Target, START-like domain-containing protein from Prevotella: MSRKIELEYELKTHSGSAVWTLISTPIGMMKWLADEVTLEGETATFVWGDPLREHDTHTATVIEMVKNSHIRLHWDSSDSDAYWEIRMFHSEIAGNYHLAVTDFTEDDEPEDLVRIWDQNIDRLHRITGV
Starting binder, a minibinder of 86 residues: MTSDEFIEAMLKGKAEPVSEEEYYRLFGELVENYLAARARLEAARDATEDEEEREELDEALDELFNKFDGYVFLFGKFFRRYVLNQ

Predicted structure:
């Protein structure tokens, strides 16, 4: 059973280019999302754990990448329409940025996925100050 | 091999491990290339009286630093991955 999770997080930064780099590039994503990220063509590879020891590797296809807007992936292991998306948008009044996250879970405990994203965002704040 | 070529290979998952000495040589080249590029942009900024050109050069300096900062992060993160005899 695939369940859609939609989350929104406020960032402190007013820099769209910094936010875009953090959500769309291997180097940016390695700061907060995964231990290793590579991107070649439309294929992204994510590694969690120590690549020289026990680790989890997942590959995805980049479905959409629109500068200063969003990145959307489809996990290669998924045979559903589920996707993974991070979208950035600007508060015209406050001037800061927000992230809108869309993800899917196949288990009955969507709260675990929300906790994972909360932890990712906490790392983003701690590592980069955004 | 240049630092740019090695960095591109790492980001594509195609880099091969190198000796510790070569890894440090590649990192040193990255730093020297950054300092040279920064010096060129700063000289151009200091030489112009066109406010629009100065703003464009300031933006280029920010982008150059952000790229460099990311590559420094990459070299620190991947030391154990790409240095032989780990």
């Amino acid at each position: 059973m695939s369940r859609k999770i939609e989350l929104e997080y406020e960032l402190k930064t007013h820099s769209g280019s910094a936010v875009w780099t953090l959500i769309s590039t291997p180097i940016g994503m390695m700061k907060w999302l995964a231990d290793e990220v590579t991107l070649e063509g439309e294929t992204a590879t994510f590694v969690w754990g120590d690549p020289l020891r026990e680790h989890d590797t997942h590959t995805a296809t980049v479905i959409e990448m629109v500068k200063n807007s969003h990145i959307r992936l489809h996990w290669d292991s998924s045979d559903s329409d589920a996707y993974w998306e991070i979208r950035m948008f600007h508060s015209e009044i406050a001037g800061n940025y927000h992230l809108a996250v869309t993800d899917f879970t196949e288990d009955d405990e969507p709260e675990d996925l929300v906790r994972i994203w909360d932890q990712n965002i906490d790392r983003l704040h701690r590592i980069t100050g955004v | 091999m240049t630092s740019d070529e090695f960095i591109e290979a790492m980001l594509k998952g195609k880099a091969e491990p190198v000796s510790e000495e070569e890894y440090y040589r590649l990192f040193g080249e990255l730093v020297e290339n950054y300092l040279a590029a920064r010096a060129r942009l700063e000289a151009a900024r200091d030489a112009t009286e066109d406010e629009e050109e100065r703003e464009e050069l300031d933006e280029a300096l920010d982008e150059l630093f952000n790229k460099f900062d990311g590559y420094v992060f990459l070299f620190g993160k991947f030391f154990r991955r790409y240095v032989l005899n780990q």

Every structure and every outcome described here is computed by a model, and no experiment has confirmed any of them.

## Trial 1: E63H

Versus the starting design, the E63H variant is probably the stronger binder, and it becomes the current lead. Residue 63 lies on the binder's helix 3. Neither the original Glu63 nor the new His63 holds a lasting contact with the target. The one listed change is a loss: the binder's Asp69, further along the same helix, no longer forms its salt bridge with the target's Lys31. The mutation swaps an acidic side chain for a largely neutral aromatic one, but the contacts do not explain the predicted gain.

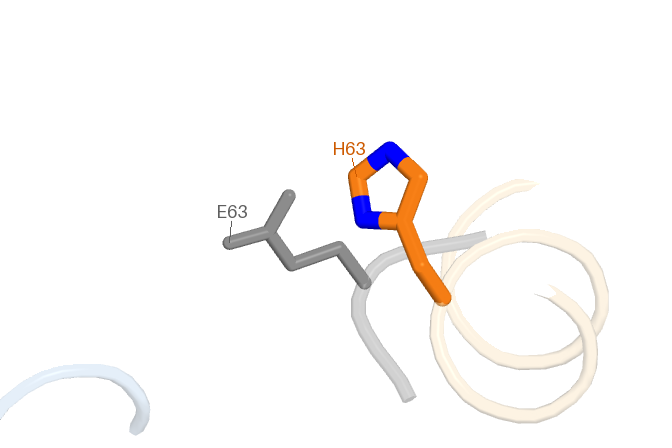
Close-up of E63H, with the old side chain in gray and the new one in orange; no target residue is close enough to be drawn in blue. Each close-up shows one of several predicted models, with close polar atoms joined by dashes; a bond that most other predictions lack is treated as absent in the text.

## Trial 2: G13K

The mutation G13K is predicted to be destabilizing for binding, so the current lead stays as it was. Gly13 sits in the loop after helix 1, where it only grazes the target's Thr38. Lys13 does more locally, resting against Thr38 and forming a salt bridge with the target's Glu36. The binder also settles differently on the target. Asn66 now hydrogen-bonds to Ser17 and touches Ala18, and Asp69 regains its salt bridge with Lys31. In exchange, Leu11 loses a backbone pairing with the target's Leu39, while Lys12 and Lys14 lose their packing against Glu40. The opposite charges of Lys13 and Glu36 suit each other, so the predicted cost may come from the disturbed neighbors.

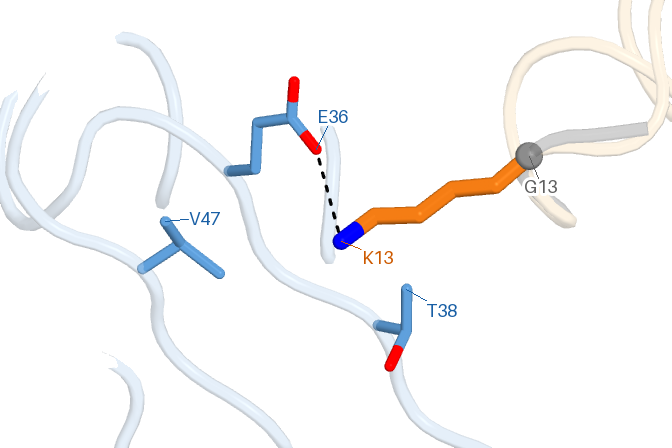
Close-up of G13K, with the old binder laid onto the new pose and the target's Glu36, Thr38 and Val47 drawn.

## Trial 3: K67L

For K67L, the predicted affinity goes down, and the current lead is kept. Lys67, on helix 3, has no lasting contact with the target, and Leu67 merely skims the target's Ile27. Elsewhere, Asn66 gains hydrogen bonds to Ser17 and packing against Thr21. The binder loses the backbone pairing between Leu11 and the target's Leu39, the packing of Lys14 against Glu40, and the salt bridge between Arg80 and the target's Asp50. A nonpolar side chain is a reasonable neighbor for Ile27, but so light a touch probably cannot make up for the contacts lost elsewhere.

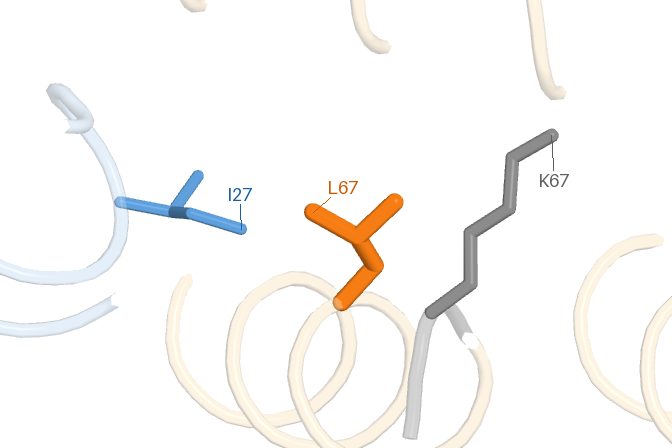
Close-up of K67L, with the target's Ile27 drawn.

## Trial 4: F78Y

Binding is evaluated computationally for F78Y, which is predicted to hurt it; the current lead does not change. Phe78, on helix 3, lies against the target's Met30 and Glu36. Tyr78 makes only slight contact with the same two residues, and the binder shifts on the target. That shift brings a hydrogen bond from Asn66 to Ser17 and a salt bridge from Asp69 to Lys31, but it costs the Leu11 backbone pairing with Leu39 and the packing of Lys12 and Lys14 against Glu40. Tyrosine adds a polar hydroxyl to the ring, and here that group gains no listed partner to offset the weaker packing, which may be why the variant falls behind.

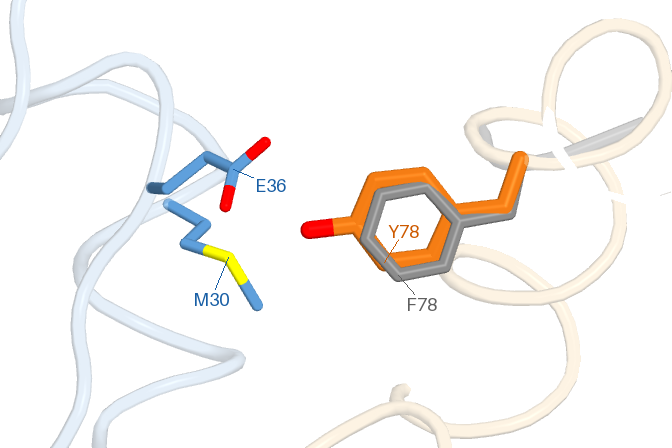
Close-up of F78Y, with the old binder laid onto the new pose and the target's Met30 and Glu36 drawn.

## Trial 5: E59A

E59A appears, in the model, to improve binding to the target, and the variant becomes the current lead. Residue 59 is on helix 3. Glu59 has no lasting contact with the target, and neither does Ala59. The mutation removes a negative charge and most of the side chain, but no listed contact changes with it, so the predicted gain remains unexplained.

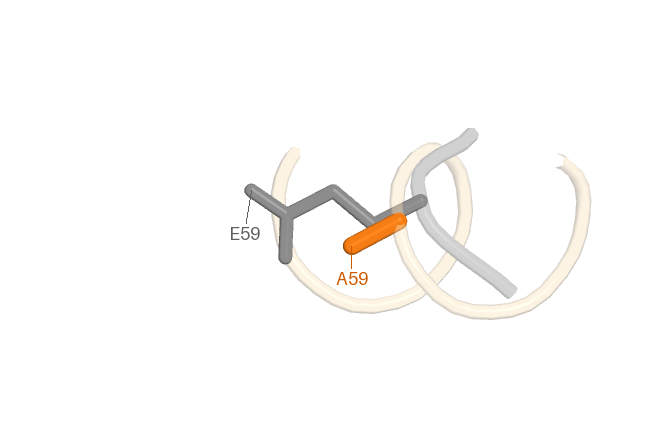
Close-up of E59A; no target residue is close enough to be drawn.

## Trial 6: L11M/G13K/N66V/F78Y

Versus the current lead, the L11M/G13K/N66V/F78Y variant is probably the stronger binder, and it takes over as the lead. Leu11, at helix 1, rests against the target's Ile27 and pairs with Leu39 through its backbone. Met11 gives up that pairing but reaches Pro26, Ile27 and Met30. Gly13 had only grazed Thr38, whereas Lys13 packs against Glu36 and forms a salt bridge with it. Asn66 had no lasting contact, and Val66 now sits against Ala18, Thr21 and Leu22. Phe78 had packed against Met30 and Glu36, and Tyr78 instead hydrogen-bonds to Glu36.

The binder also takes up a new position. The backbone of Ala59 hydrogen-bonds to the target's Ser17, Asp62 to Ser15, and His63 to Thr21. Lys12 and Lys14 lose their contacts with Glu40, including the Lys14 salt bridge, and Phe73 no longer touches Met30. The new nonpolar contacts and the matched charges at Glu36 plausibly help together, but the trial cannot credit any single mutation. G13K and F78Y were each predicted to weaken earlier leads when made alone.

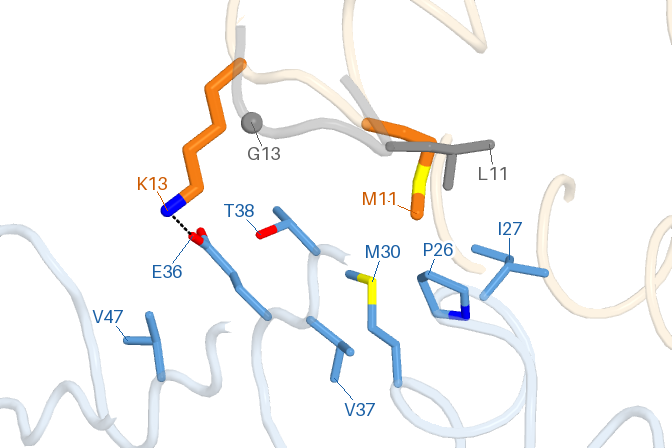
Close-up of L11M and G13K from this trial, with the target's Pro26, Ile27, Met30, Glu36, Val37, Thr38 and Val47 drawn.

## Trial 7: D62S

The mutation D62S is predicted to be strongly destabilizing for binding, and the current lead stands. Asp62, on helix 3, hydrogen-bonds to the target's Ser15, and Ser62 keeps a hydrogen bond to the same residue. Serine is smaller and lacks aspartate's negative charge, but with the listed contact preserved, the contacts do not account for so large a predicted loss.

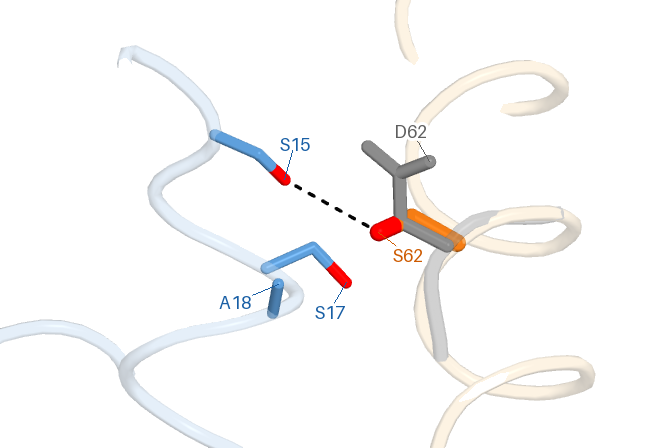
Close-up of D62S, with the target's Ser15, Ser17 and Ala18 drawn.

## Trial 8: A59H/D62S/H63Y/R81H

For A59H/D62S/H63Y/R81H, the predicted affinity drops sharply, and the current lead is retained. All four positions are on helix 3. In the lead, the backbone of Ala59 hydrogen-bonds to Ser17, Asp62 hydrogen-bonds to Ser15, His63 packs against Thr21 and hydrogen-bonds to it, and Arg81 forms a salt bridge with Glu36. The model does not place the variant reliably on the target, so the new side chains have no contacts that can be trusted. Histidine carries positive charge less dependably than arginine, which may weaken the pairing with Glu36. Only D62S has been tried alone, where it was already predicted to be costly; the shares of the other three remain unknown.

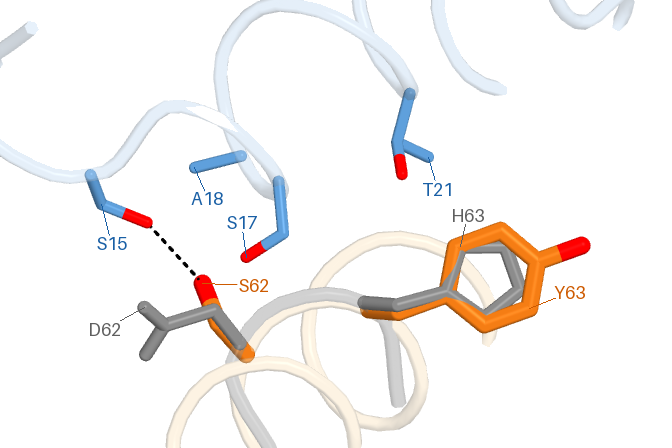
Close-up of D62S and H63Y from this trial, with the target's Ser15, Ser17, Ala18 and Thr21 drawn.

## Trial 9: Y71I

Binding is evaluated computationally for Y71I, which is predicted to hurt it badly; the current lead remains. Tyr71, on helix 3, lies against the target's Ile27. Ile71 still does so, and Tyr78 even gains packing against Met30. The list of contacts therefore shows no loss to match the outcome. One possible reason is that isoleucine, though nonpolar, lacks the broad aromatic ring that tyrosine offers to Ile27.

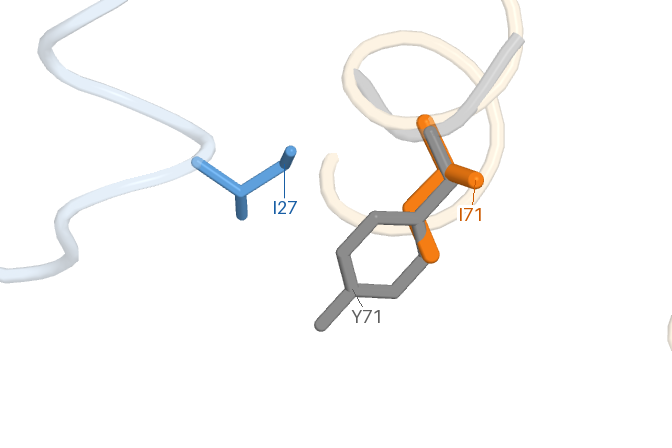
Close-up of Y71I, with the target's Ile27 drawn.

## Trial 10: Y71E

Y71E appears, in the model, to impair binding to the target severely, and the current lead is unchanged. Glu71 stays in contact with the target's Ile27, as Tyr71 does, but the binder's Lys67 loses its own packing against that residue. Glutamate puts a negative charge beside a nonpolar side chain where an aromatic ring had been, a poor chemical match that probably contributes to the predicted loss.

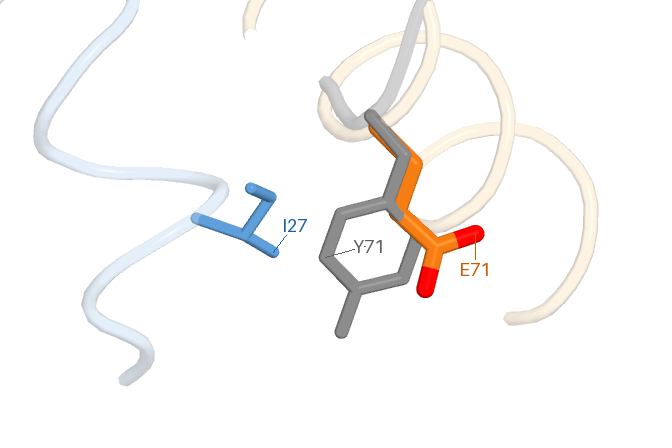
Close-up of Y71E, with the target's Ile27 drawn.

## Trial 11: K67Q

Versus the current lead, the K67Q variant is probably the weaker binder, so it is not carried forward. In the lead's present pose, Lys67 on helix 3 packs against the target's Thr21 and Ile27. Gln67 is left with only marginal contact with both. Glutamine is shorter than lysine and still polar, so it likely covers this partly nonpolar patch less well.

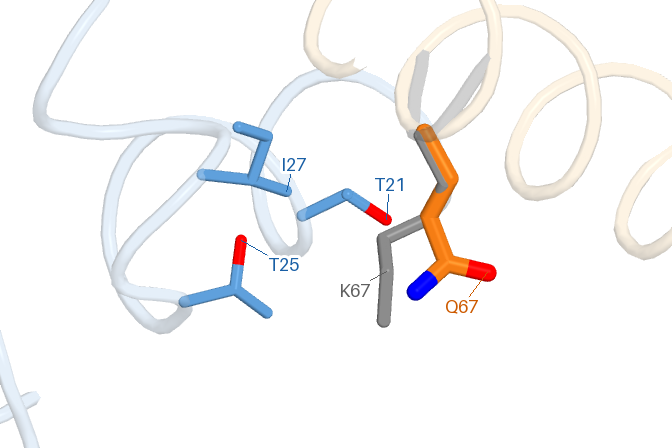
Close-up of K67Q, with the target's Thr21, Thr25 and Ile27 drawn.

## Trial 12: K12R/A59L/K77M/R81K

The combination K12R/A59L/K77M/R81K is predicted to be strongly destabilizing for binding, and the current lead holds. In that lead, Lys12 on helix 1 makes slight contact with the target's Glu40. On helix 3, the backbone of Ala59 hydrogen-bonds to Ser17, the side chain of Lys77 hydrogen-bonds to the backbone of Asp35, and Arg81 forms a salt bridge with Glu36. The variant has no dependable predicted placement, so its new contacts cannot be described. K12R and R81K preserve positive charge, whereas methionine at 77 cannot replace lysine's hydrogen bond. That loss may matter, but the trial does not separate the four mutations.

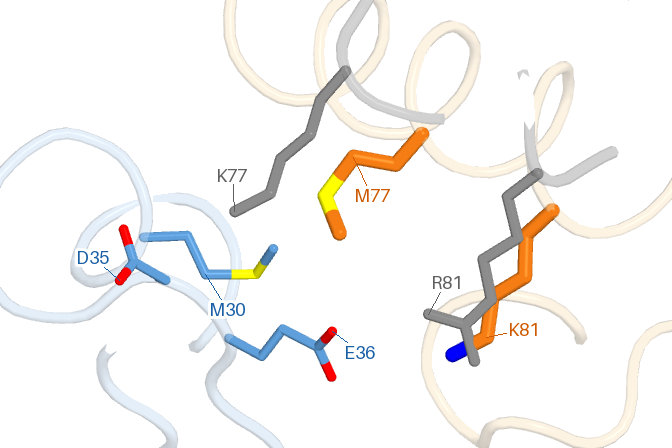
Close-up of K77M and R81K from this trial, with the target's Met30, Asp35 and Glu36 drawn.

## Trial 13: K67L

For K67L, now made on the current lead, the predicted affinity goes up, and the variant becomes the new lead. Lys67 packs against the target's Thr21 and Ile27. Leu67 keeps Thr21 but gives up the listed contact with Ile27, while Lys77 gains packing against Met30. The same mutation was predicted to weaken binding in Trial 3, before the binder changed position. In the present pose, a nonpolar side chain probably suits this part of helix 3 better than a charged one.

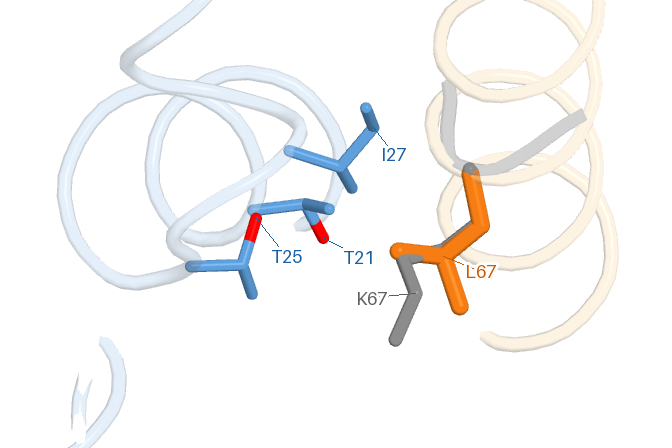
Close-up of K67L on the later lead, with the target's Thr21, Thr25 and Ile27 drawn.

## Trial 14: F73Y

Binding is evaluated computationally for F73Y, which is predicted neither to help nor to hurt it; the current lead is kept. Phe73, on helix 3, lies against the target's Lys31, and Tyr73 does the same. The aromatic ring is retained and the added hydroxyl brings no new listed contact, which fits the flat prediction.

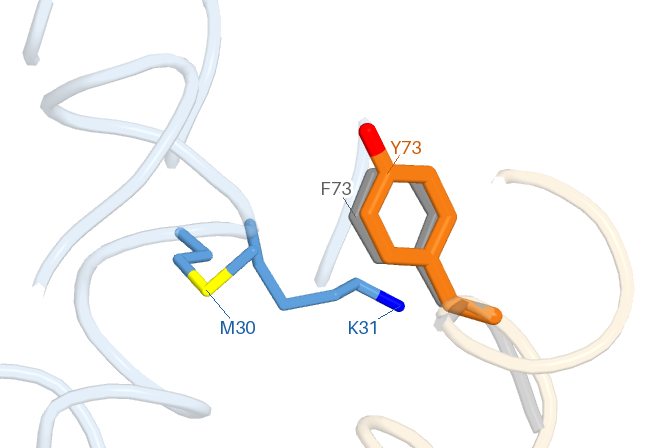
Close-up of F73Y, with the target's Met30 and Lys31 drawn.

## Trial 15: K12E/D69V/G70Q/Y71F

K12E/D69V/G70Q/Y71F appears, in the model, to impair binding to the target severely, and the current lead stays in place. In that lead, Lys12 lightly touches Glu40, Asp69 forms a salt bridge with Lys31, Gly70 brushes Ile27 and Lys31, and Tyr71 packs against Ile27. No trustworthy placement is predicted for the variant. Two of the mutations work against the target's charges: K12E sets an acid near Glu40, and D69V removes the partner of Lys31. These may contribute, but the individual effects cannot be separated.

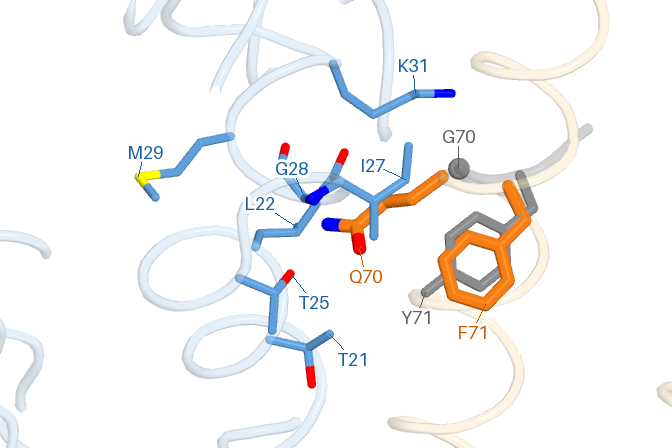
Close-up of G70Q and Y71F from this trial, laid onto the earlier design's pose, with the target's Thr21, Leu22, Thr25, Ile27, Gly28, Met29 and Lys31 drawn.

## Trial 16: K13T/L67V/F73R/K77Q

Versus the current lead, the K13T/L67V/F73R/K77Q variant is probably a much weaker binder, and it is set aside. In the lead, Lys13 packs against Glu36 and forms a salt bridge with it, Leu67 packs against Thr21, and Phe73 lies against Lys31. Lys77 touches Met30 and hydrogen-bonds to the backbone of Asp35. The variant's position on the target is too uncertain to read new contacts from. K13T removes the charge that pairs with Glu36, and F73R brings a positive charge toward Lys31, so poorer charge matching is a plausible cause, though not an isolated one.

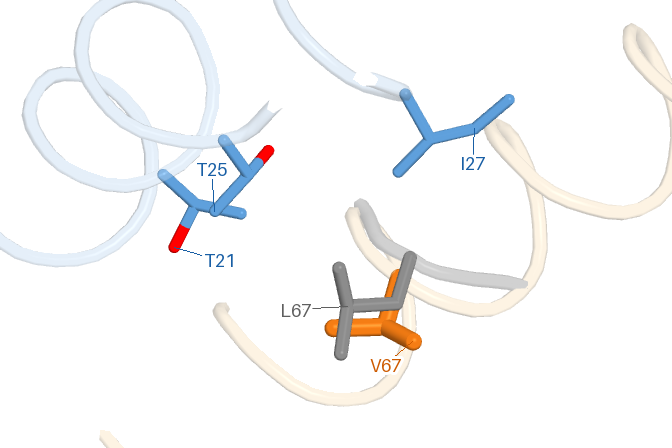
Close-up of L67V from this trial, laid onto the earlier design's pose, with the target's Thr21, Thr25 and Ile27 drawn.

## Trial 17: F73M

The mutation F73M is predicted to be neutral for binding, and the current lead is not replaced. Met73 packs against the target's Lys31 as Phe73 does, although Lys77 loses its packing against Met30. Methionine is also large and nonpolar, which may be enough to keep this contact with Lys31.

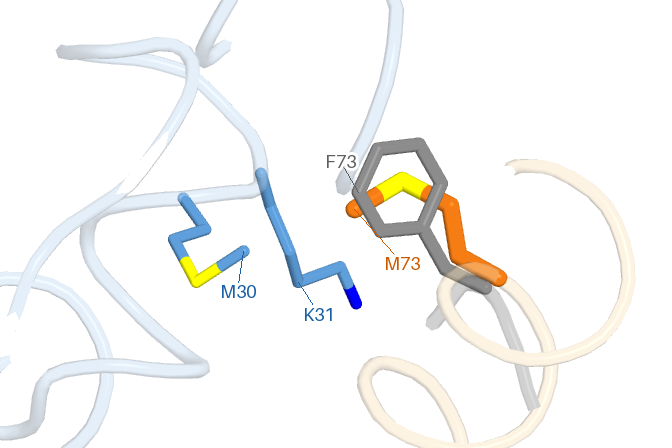
Close-up of F73M, with the target's Met30 and Lys31 drawn.

## The final design

The best design overall is the lead from Trial 13, which carries L11M, G13K, E59A, E63H, N66V, K67L and F78Y. It is predicted to bind far better than the starting design.

Final binder: MTSDEFIEAMMKKKAEPVSEEEYYRLFGELVENYLAARARLEAARDATEDEEEREELDAALDHLFVLFDGYVFLFGKYFRRYVLNQ

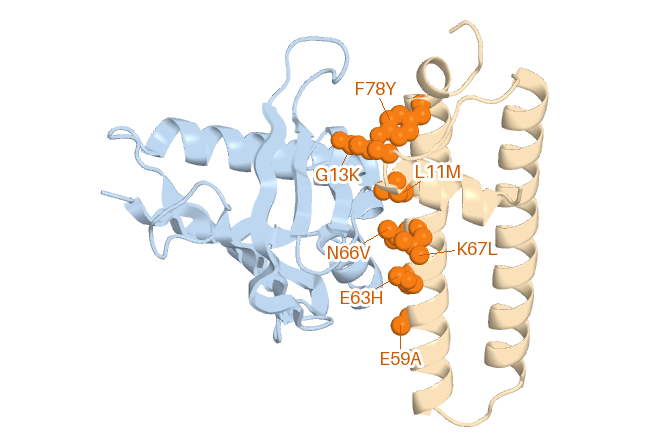
The whole final complex, with the target in pale blue, the binder in pale orange, and the side chains that differ from the start shown as orange spheres.

## What this target wants from a binder

The predictions favor a binder whose helix 3 carries most of the interface, supported by residues 11 and 13. Position 71 gives the clearest lesson: keep tyrosine against the target's Ile27, since both isoleucine and glutamate are predicted to be very costly there. Phenylalanine was tried only within a failing combination. Position 62 favors aspartate near Ser15, although the contacts do not show why serine fares so badly.

At position 67, leucine is favored in the final pose and glutamine is not, but leucine was predicted to be harmful in the starting pose. Position 73 is more tolerant, accepting phenylalanine, tyrosine or methionine against Lys31. Alanine at 59 and histidine at 63 are favored over glutamate, for reasons the contacts leave open.

Nonpolar residues at 11 and 66, lysine at 13 and tyrosine at 78 came in together, so their separate worth is unsettled. The last two looked unfavorable alone in earlier poses. Opposite charges offer a sensible guide elsewhere: Lys13 and Arg81 face the target's Glu36, and Asp69 faces Lys31. Lys77 adds a hydrogen bond to the backbone of Asp35. Changes at these positions were predicted to fail only in groups, so keeping them is a cautious choice rather than a proven need. Above all, the predictions advise against replacing Tyr71 or Asp62, and against altering several contact residues at once.